# Swapping side chains on a minibinder for a DUF3617 family protein

The target is a DUF3617 family protein from Burkholderiaceae.

Target sequence: MPAMLAGLFVALPAAAADGDGDGDAPLRSEVVTPPDAAPSPAGRLDHPRRRPGLWEIRNSASEQLGLEPVKLCVGDQTDTPEHHLDRQVGKRGACTLGAFRREGLGWVADSVCRDTGRSTIVSQSTVSGDLQSHYRIDTVVFYSPPLPNNRREDREYTEARWLRACPSNQKPADLTIPGMGVLNMLDGGLRPESPHTHE

Starting minibinder: MEFLEFLKLVIGFLFVFIHYGSDDPEIKSKMFDNFMEFLEELYDEEDDPKQKELFEEIMDKLEKARDSGFDFEELMEELRELAKEYEKE

Folding the sequences together gives this model.
């Protein structure tokens, strides 16, 4: 059992000091550490990144009920350099969201929600589209044990398109909810929809 | 406002709360409080006692779910099934 080979040193590229922004060479992780791991992990596991601006967002639940799409002002505070779409993928209640990973032409993230005395809810979200003009998130939800009606999975989607720059009377994380108003996802404030938000 | 329309607003908010909302407990509480104030305005504006009773039942369910830690997933599914029943009428 070569488990101790996990202590293998890709230790060696001391010479990478010039070509490497971090300058720190050795790590004594396990074999699962990439052998040519850039000493700087920043940016290596990039999240999907949305174009800043106003996005129109539809979801499967709302469309089944004939609800109009919401509009979200995306900017730095909604999509940080380290985390993008974290609020729209894999989460259902108090859940733990796994890291995004590349898969094919898109991204995948998983989440696990545990509840006292209830099914564990596992979801997998697949992000597709270019994140500049359009994206789609397809989520499969698994229940373990199954729900009482023997249903063990559900499927949901979110689909979004970029409209324009955010209106001057909005700020990042403003979410326009038709029939309700503008809710800011970062500070929780809710205000009436301005009459001038019509195009 | 008809109960079906009220119910759809609640479902729409719950989806946003679950999938787009903050993980910060203080922000979650503020969002919820602001939403409940919005619903209370709808309740106060409604003149039909039957509709007011239905609105109040939903608002009570929301408060109970809040008290259990904002676990709205099952409530949202319950309300979606209820909305389907009202659309058949």
């Amino acid at each position: 059992m070569p488990a101790m080979l996990a202590g293998l040193f890709v230790a060696l590229p001391a010479a990478a000091a010039d070509g490497d922004g971090d300058g720190d060479a050795p790590l004594r992780s396990e074999v699962v550490t990439p052998p040519d791991a850039a000493p700087s992990p920043a940016g290596r596991l990039d999240h999907p990144r949305r174009r800043p601006g106003l996005w129109e967002i539809r979801n499967s639940a709302s469309e089944q009920l004939g609800l109009e799409p919401v509009k979200l002002c995306v900017g730095d505070q909604t999509d940080t350099p380290e985390h993008h779409l974290d609020r729209q993928v894999g989460k259902r209640g108090a859940c733990t969201l796994g890291a995004f990973r590349r898969e094919g032409l898109g991204w995948v993230a998983d989440s696990v929600c545990r509840d006292t005395g209830r099914s564990t809810i596992v979801s997998q979200s697949t992000v597709s589209g270019d994140l500049q003009s359009h994206y789609r998130i397809d989520t499969v939800v698994f229940y373990s044990p199954p729900l009482p009606n023997n249903r063990r999975e559900d499927r949901e989607y979110t689909e979004a398109r970029w409209l324009r720059a955010c209106p001057s009377n909005q700020k990042p994380a403003d979410l326009t909810i038709p029939g309700m108003g503008v809710l800011n996802m970062l500070d929780g404030g809710l205000r009436p929809e301005s009459p001038h938000t019509h195009e | 406002m008809e109960f079906l329309e009220f119910l759809k607003l609640v479902i729409g908010f719950l989806f946003v709360f679950i999938h787009y909302g903050s993980d910060d407990p203080e922000i979650k509480s503020k969002m919820f409080d602001n939403f409940m104030e919005f619903l209370e305005e709808l309740y106060d504006e409604e003149d039909d006692p039957k509709q007011k009773e239905l609105f109040e039942e939903i608002m009570d369910k929301l408060e109970k779910a809040r008290d259990s830690g904002f676990d709205f997933e099952e409530l949202m599914e319950e309300l979606r099934e209820l909305a389907k029943e009202y659309e058949k009428e």

Every structure and binding outcome here is a computed prediction, and none was measured in the lab.

## D23A+I27M+E74D+E77R

In mutant D23A+I27M+E74D+E77R, predicted binding was diminished. The binder lost its salt bridges from D23 to target K91 and from E74 to target R118, while the new R77 sat near the like-charged target R151. M27 added packing on target L186 as the pose shifted, but the poorer charge pairing may have outweighed it. The starting design remained the parent sequence.

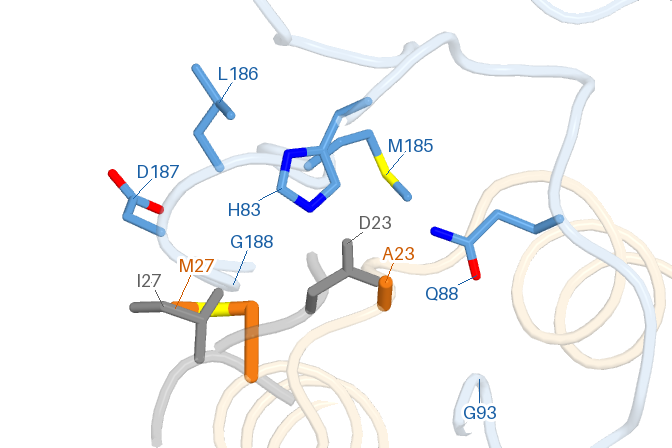
I27M and D23A near target L186 and D187, with old side chains in gray, new ones in orange and target residues in blue. Each close-up shows one of several predicted models, with close polar atoms joined by dashes; only those that persist from model to model count as bonds in the text.

## K8V+I18V+Y20V+E73D

K8V+I18V+Y20V+E73D was predicted to bind far more loosely than the parent sequence. Every swap shortened a binder side chain. V8 could not hydrogen-bond to the target's L65 backbone, V20 left target Q88 and M185 for D86, and positions 18 and 73 both let go of target R92. The pose moved, plausibly because so much reach was lost at once.

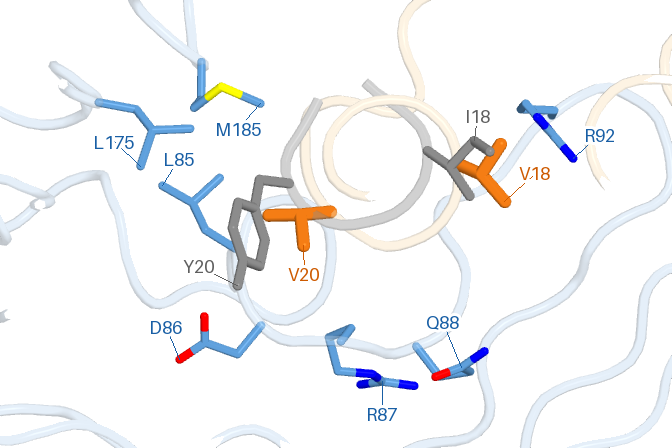
Y20V and I18V with target D86, Q88, R92 and M185.

## K30N+F70V+E73A+E74D

The K30N+F70V+E73A+E74D variant was computed to be about as able to bind as the parent sequence, which stayed in place. On the binder's second helix, N30 kept the hydrogen bond to the target's D187 backbone. D74 held its salt bridge to target R118 this time, and position 70 remained off the interface. A73 gave up the salt bridge to target R92, suggesting that this pairing was dispensable.

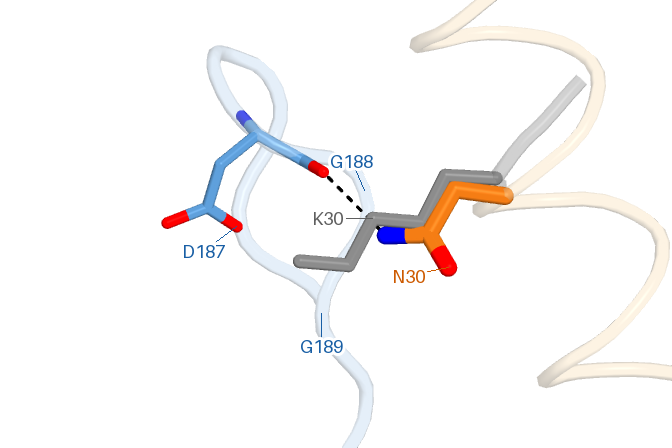
K30N beside target D187, G188 and G189.

## F38I+E74T+R80Q

With F38I+E74T+R80Q introduced, predicted affinity fell. The binder's F38 had rested on target M180, whereas the smaller I38 touched L190 instead. Neutral T74 lost the salt bridge to target R118, and Q80 traded contacts with target A61 and Q64 for packing on L65. Binder V16 also slipped off target M185, so the cost could not be pinned on one swap.

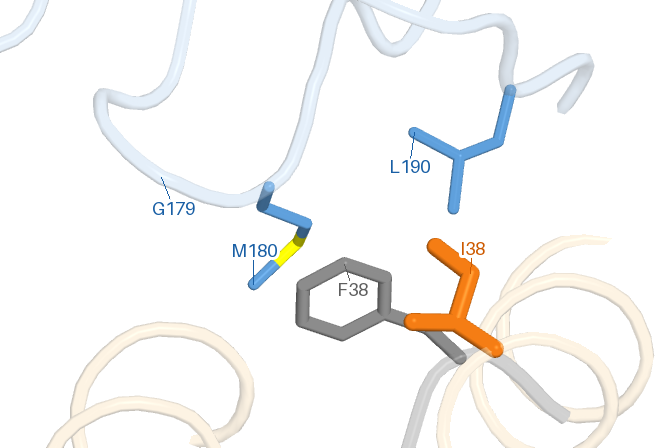
F38I with target G179, M180 and L190.

## G12F+K30M+M31F+E77R

When G12F+K30M+M31F+E77R was modeled, the complex was strongly destabilized. The binder's F12 gained packing on target L67 and I177, and R77 reached target L147. However, M30 could not hydrogen-bond to the target's D187 backbone, and F31 kept target L183 while losing M185 and G188. The pose shifted, perhaps because the new rings were too bulky for the old fit.

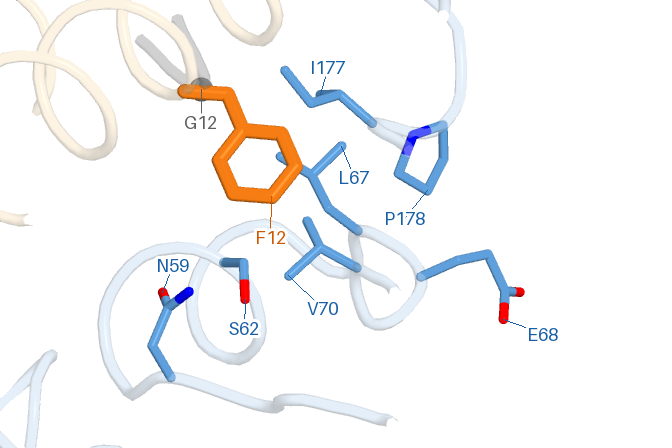
G12F among target S62, L67, V70 and I177.

## K8F+G21W+N34F+E73Q

K8F+G21W+N34F+E73Q appeared to impair predicted binding severely, leaving no reliable placement on the target. The binder's K8 and N34 had hydrogen-bonded to the target backbone at L65 and G188, which phenylalanine side chains cannot do. Q73 removed the charge facing target R92, and W21 put a large ring in a loop that had skimmed target R87 and M185. Crowding and lost polar contacts were both possible causes.

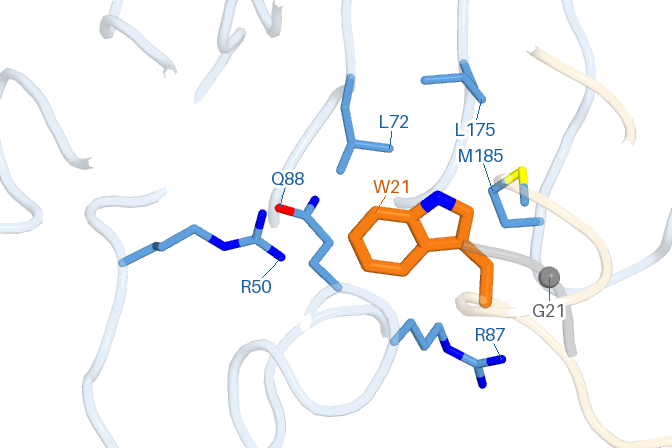
G21W laid onto the parent's pose, near target R87, Q88 and M185.

## F3L+H19R+M31A+R80H

In mutant F3L+H19R+M31A+R80H, predicted binding was enhanced. On the binder's first helix, H19 had only brushed the target, but the longer, positively charged R19 formed a salt bridge with target E156. A31 kept only its contact with target G188, H80 packed on target L65 and hydrogen-bonded to the Q64 backbone, and L3 stayed clear of the interface.

The pose shifted, bringing binder I11 and F15 onto target L67 as K8 lost its hold. The salt bridge and the repacking both looked helpful, though no swap was tested alone. This mutant became the parent sequence.

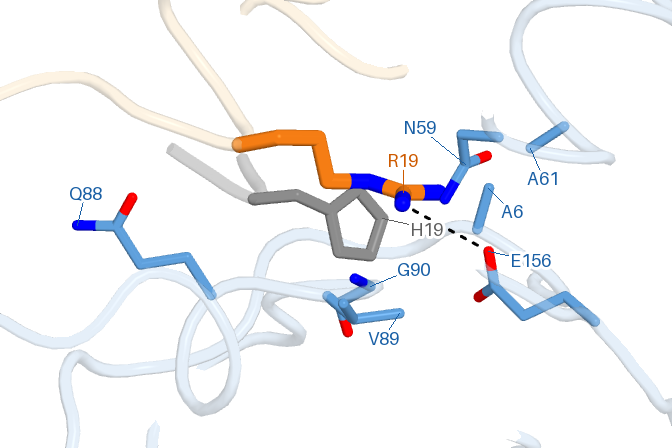
H19R with target N59, Q88 and E156.

## F35Y+E41Q+E77R

F35Y+E41Q+E77R was flagged as probably looser than the new parent sequence. The binder's Y35 still packed on target M180, positions 41 and 77 had no lasting contact before or after, and D23 even gained a salt bridge to target R92. The contacts did not explain the decline, although a hydroxyl may be unwelcome beside the nonpolar methionine.

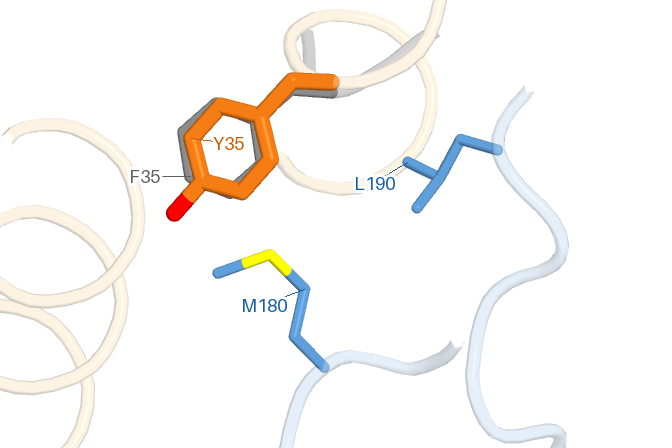
F35Y next to target M180 and L190.

## G12A+F17M+E73A

The G12A+F17M+E73A variant was predicted to be better able to bind. The binder's G12 had only grazed target L67, and A12 now packed against it. Alanine also favors helices more than glycine does, and its methyl group may have filled a space too small for the phenylalanine tried earlier.

Binder M17 lightly touched target L183, position 73 remained out of contact, and F13 came off target M180. A12 offered the clearest explanation, but all three swaps went forward together as the parent sequence.

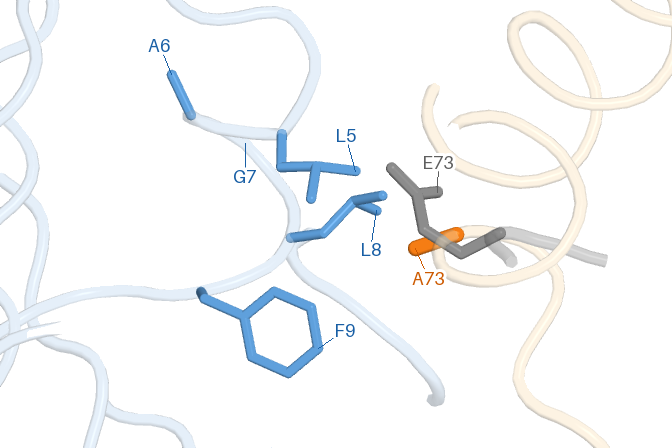
E73A with target residues L5 through F9.

## F35D+E45K+G69L

With F35D+E45K+G69L introduced, predicted affinity dropped sharply, and no dependable pose emerged. D35 put a small, charged group where the binder's ring had covered target M180, a likely penalty on a greasy surface. K45 reversed the charge of a residue that had rested on target P195. L69 replaced a loop glycine outside the interface and might have strained the binder's fold.

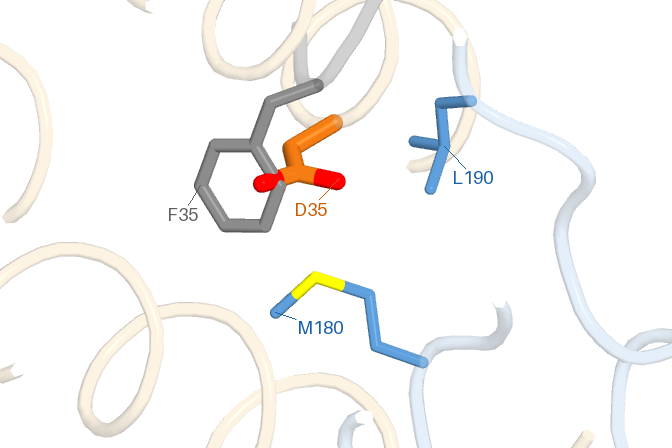
F35D laid onto the parent's pose, beside target M180 and L190.

## S29L+E45D+I58V+M76L

When S29L+E45D+I58V+M76L was modeled, the complex was essentially unaffected, and the parent sequence was kept. On the binder's fourth helix, L76 packed on target L65 as methionine had, one hydrophobic side chain standing in for another. Positions 29 and 58 made no regular target contact. The shorter D45 lost target P195, which suggested that this contact mattered little.

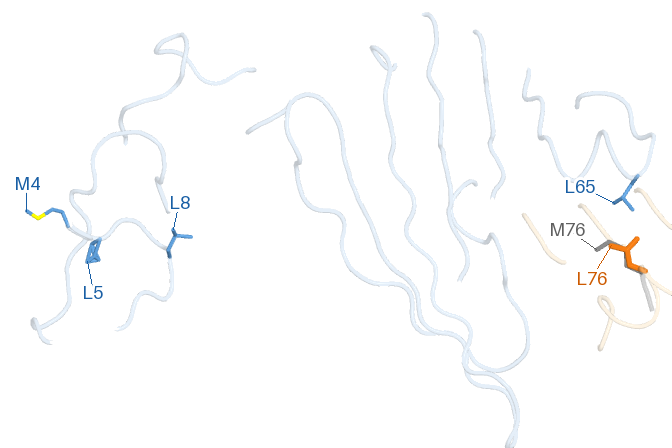
M76L with target M4, L5, L8 and L65.

## K30R+F55M+M76L

K30R+F55M+M76L appeared to have no real effect on predicted binding and was not carried forward. The binder's L76 again covered target L65, and position 55 stayed away from the target. R30 stopped packing on target G188 but kept the hydrogen bond to the D187 backbone. As with N30, a side chain able to donate that bond seemed sufficient.

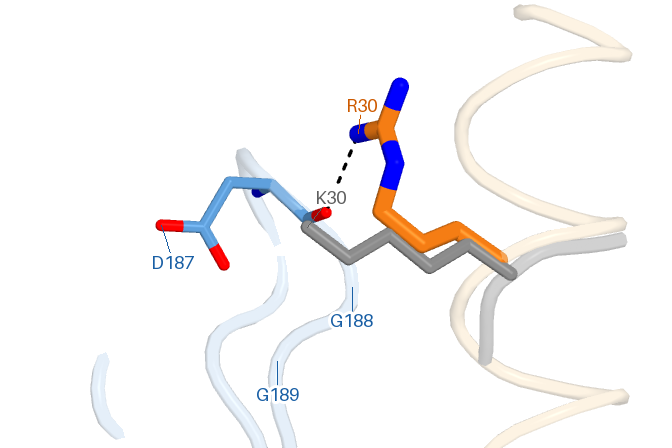
K30R beside target D187, G188 and G189.

## F15Y+M17K+D71E

In mutant F15Y+M17K+D71E, predicted binding was greatly diminished. The binder's F15 had nestled among target N59, A61, S62, L65 and L67, but Y15 retained only N59. K17 brought a charge to a position that had bordered target L183, while E71 stayed out of contact. In the shifted pose, binder I11, A12 and M76 lost their leucine partners. The added hydroxyl, the charge or both may have dislodged the first helix.

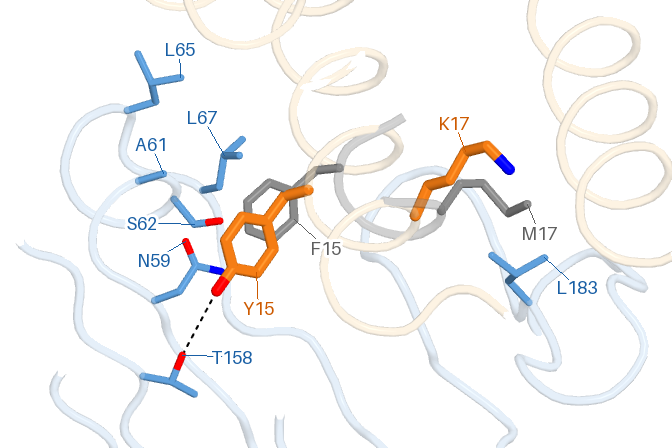
F15Y and M17K with target N59, S62, L65, L67 and L183.

## I11Q+F15W+F35N

I11Q+F15W+F35N came out as probably looser than the parent sequence in the prediction. The binder's polar Q11 only skimmed target L65 and L67, where isoleucine had packed, and N35 barely reached target M180. The larger W15 kept target N59, S62 and L67 but lost A61 and L65. Thinner hydrophobic packing on both helices was a reasonable explanation.

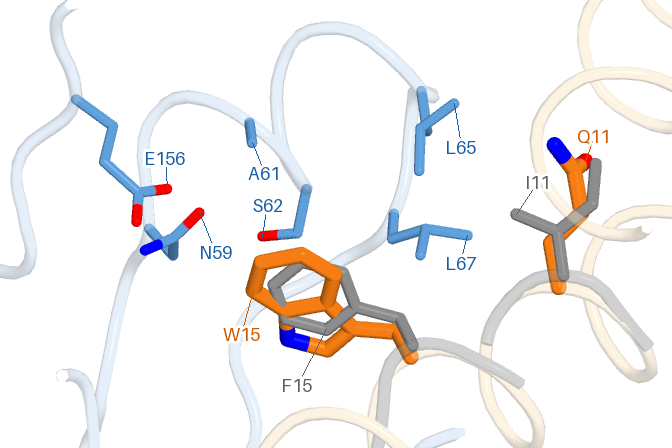
F15W and I11Q with target N59, A61, S62, L65 and L67.

## K8Q+F15V+V16I

The K8Q+F15V+V16I variant was computed to be less able to bind. The binder's I16 preserved valine's contacts with target L175, I177 and M185, and Q8 gained packing on target L67. V15, however, seemed too short to fill phenylalanine's place, only brushing target N59, A61, S62 and L65. Binder I11, F13 and Y20 lost packing too.

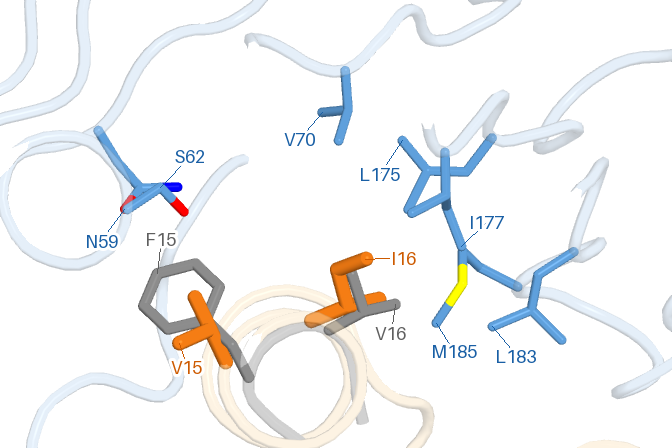
V16I and F15V with target N59, S62, L175, I177 and M185.

## K8S+L9Y+E77Y

With K8S+L9Y+E77Y introduced, modeled affinity fell. The binder's Y9 kept leucine's packing on target G179 and M180 and added a hydrogen bond to the G179 backbone. Y77 reached target L8, and S8, like the lysine before it, hardly touched the target. The pose shifted, but the contacts offered no clear reason for the loss.

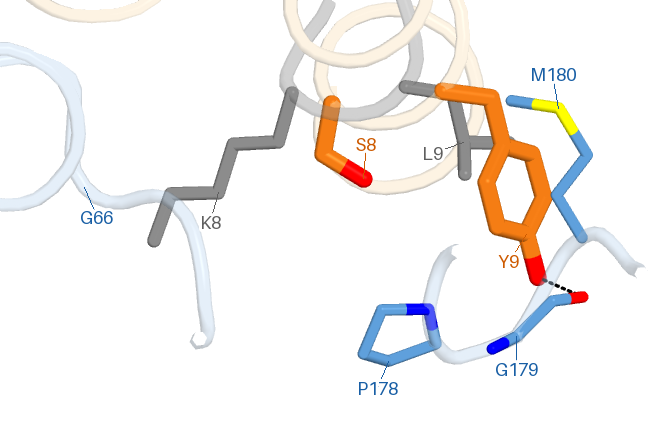
L9Y and K8S with target G66, P178, G179 and M180.

## Y20A+N34E+F35L

When Y20A+N34E+F35L was modeled, the complex was badly destabilized and had no trustworthy arrangement. A20 removed the binder ring that had spanned target L85, L175 and M185. E34 lacked the amide that had hydrogen-bonded to the target's G188 backbone, and L35 offered target M180 a smaller, nonaromatic surface. Any of these could have contributed.

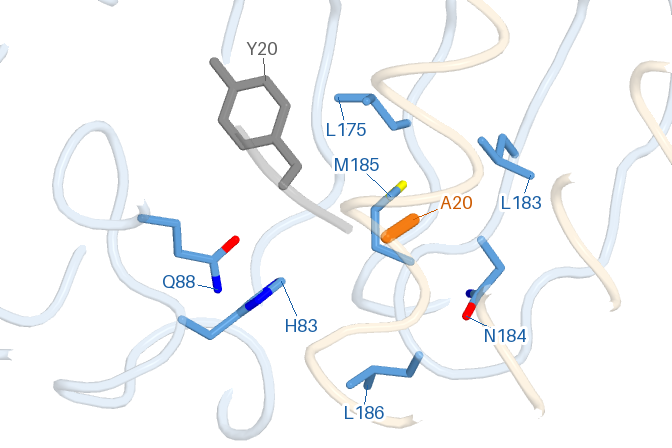
Y20A laid onto the parent's pose, near target L175, L183 and M185.

## V16T+Y20V+K30T

V16T+Y20V+K30T appeared to impair predicted binding. The binder's T16, similar in shape to valine but more polar, lost target M185. V20 kept M185 but no longer reached target L85 or L175, and the short T30 lost the hydrogen bond to the target's D187 backbone. The pose shifted and binder I11 and A12 left target L67, so the damage seemed to spread along the first helix.

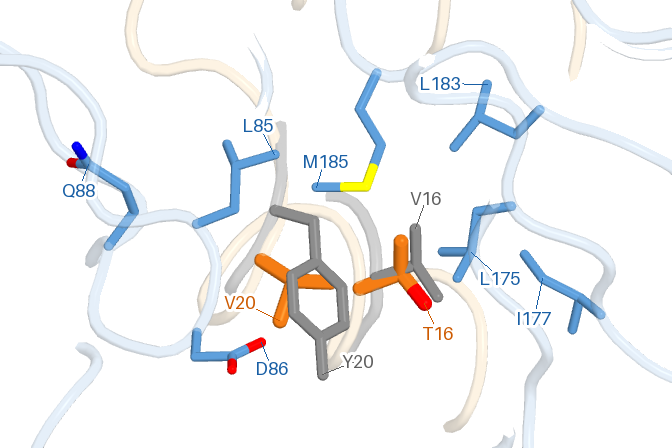
Y20V and V16T with target L85, L175, I177 and M185.

## What this target wants from a binder

The best design combined F3L+H19R+M31A+R80H with G12A+F17M+E73A. It had a confidently modeled interface and was predicted to bind far better than the starting design.

Final minibinder: MELLEFLKLVIAFLFVMIRYGSDDPEIKSKAFDNFMEFLEELYDEEDDPKQKELFEEIMDKLEKARDSGFDFAELMEELHELAKEYEKE

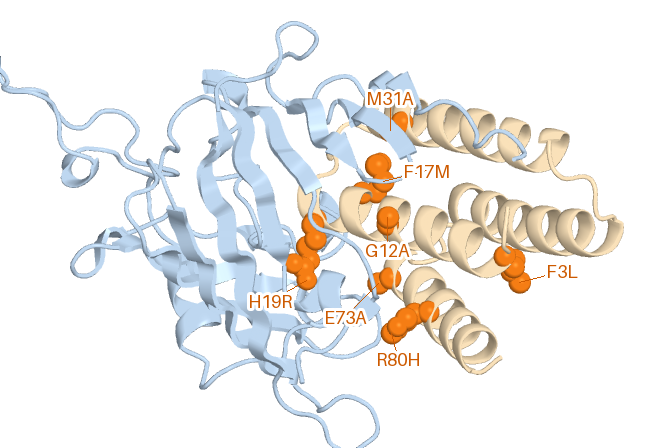
The whole final complex, with the target in pale blue, the binder in pale orange and side chains that differ from the start as orange spheres.

Because swaps came in groups, these preferences are inferences. The predictions favor a largely hydrophobic face on the binder's first helix. I11, a small A12 and F15 cover the target's L65 and L67 patch, and every mutant with tyrosine, tryptophan or valine at 15 fared worse. L9 and F13 meet target M180 and L183, while V16 and a large ring at 20 cover the surface around target L175 and M185. R19 adds a positive charge opposite target E156.

On the second helix, the predictions favor phenylalanines at binder positions 35 and 38 against target M180, and a small A31 against target G188. They also favor hydrogen-bond donors for the target backbone: lysine, arginine or asparagine at 30 for D187, and asparagine at 34 for G188. On the fourth helix, H80 and either methionine or leucine at 76 suit target L65.

The changes to avoid, by these predictions, are polar or charged groups in place of the hydrophobic contacts, a shorter side chain at 20, and bulky rings at 12, 21, 31 or 34. Extra contacts alone are no guarantee, since several mutants gained some and were still predicted to bind less well.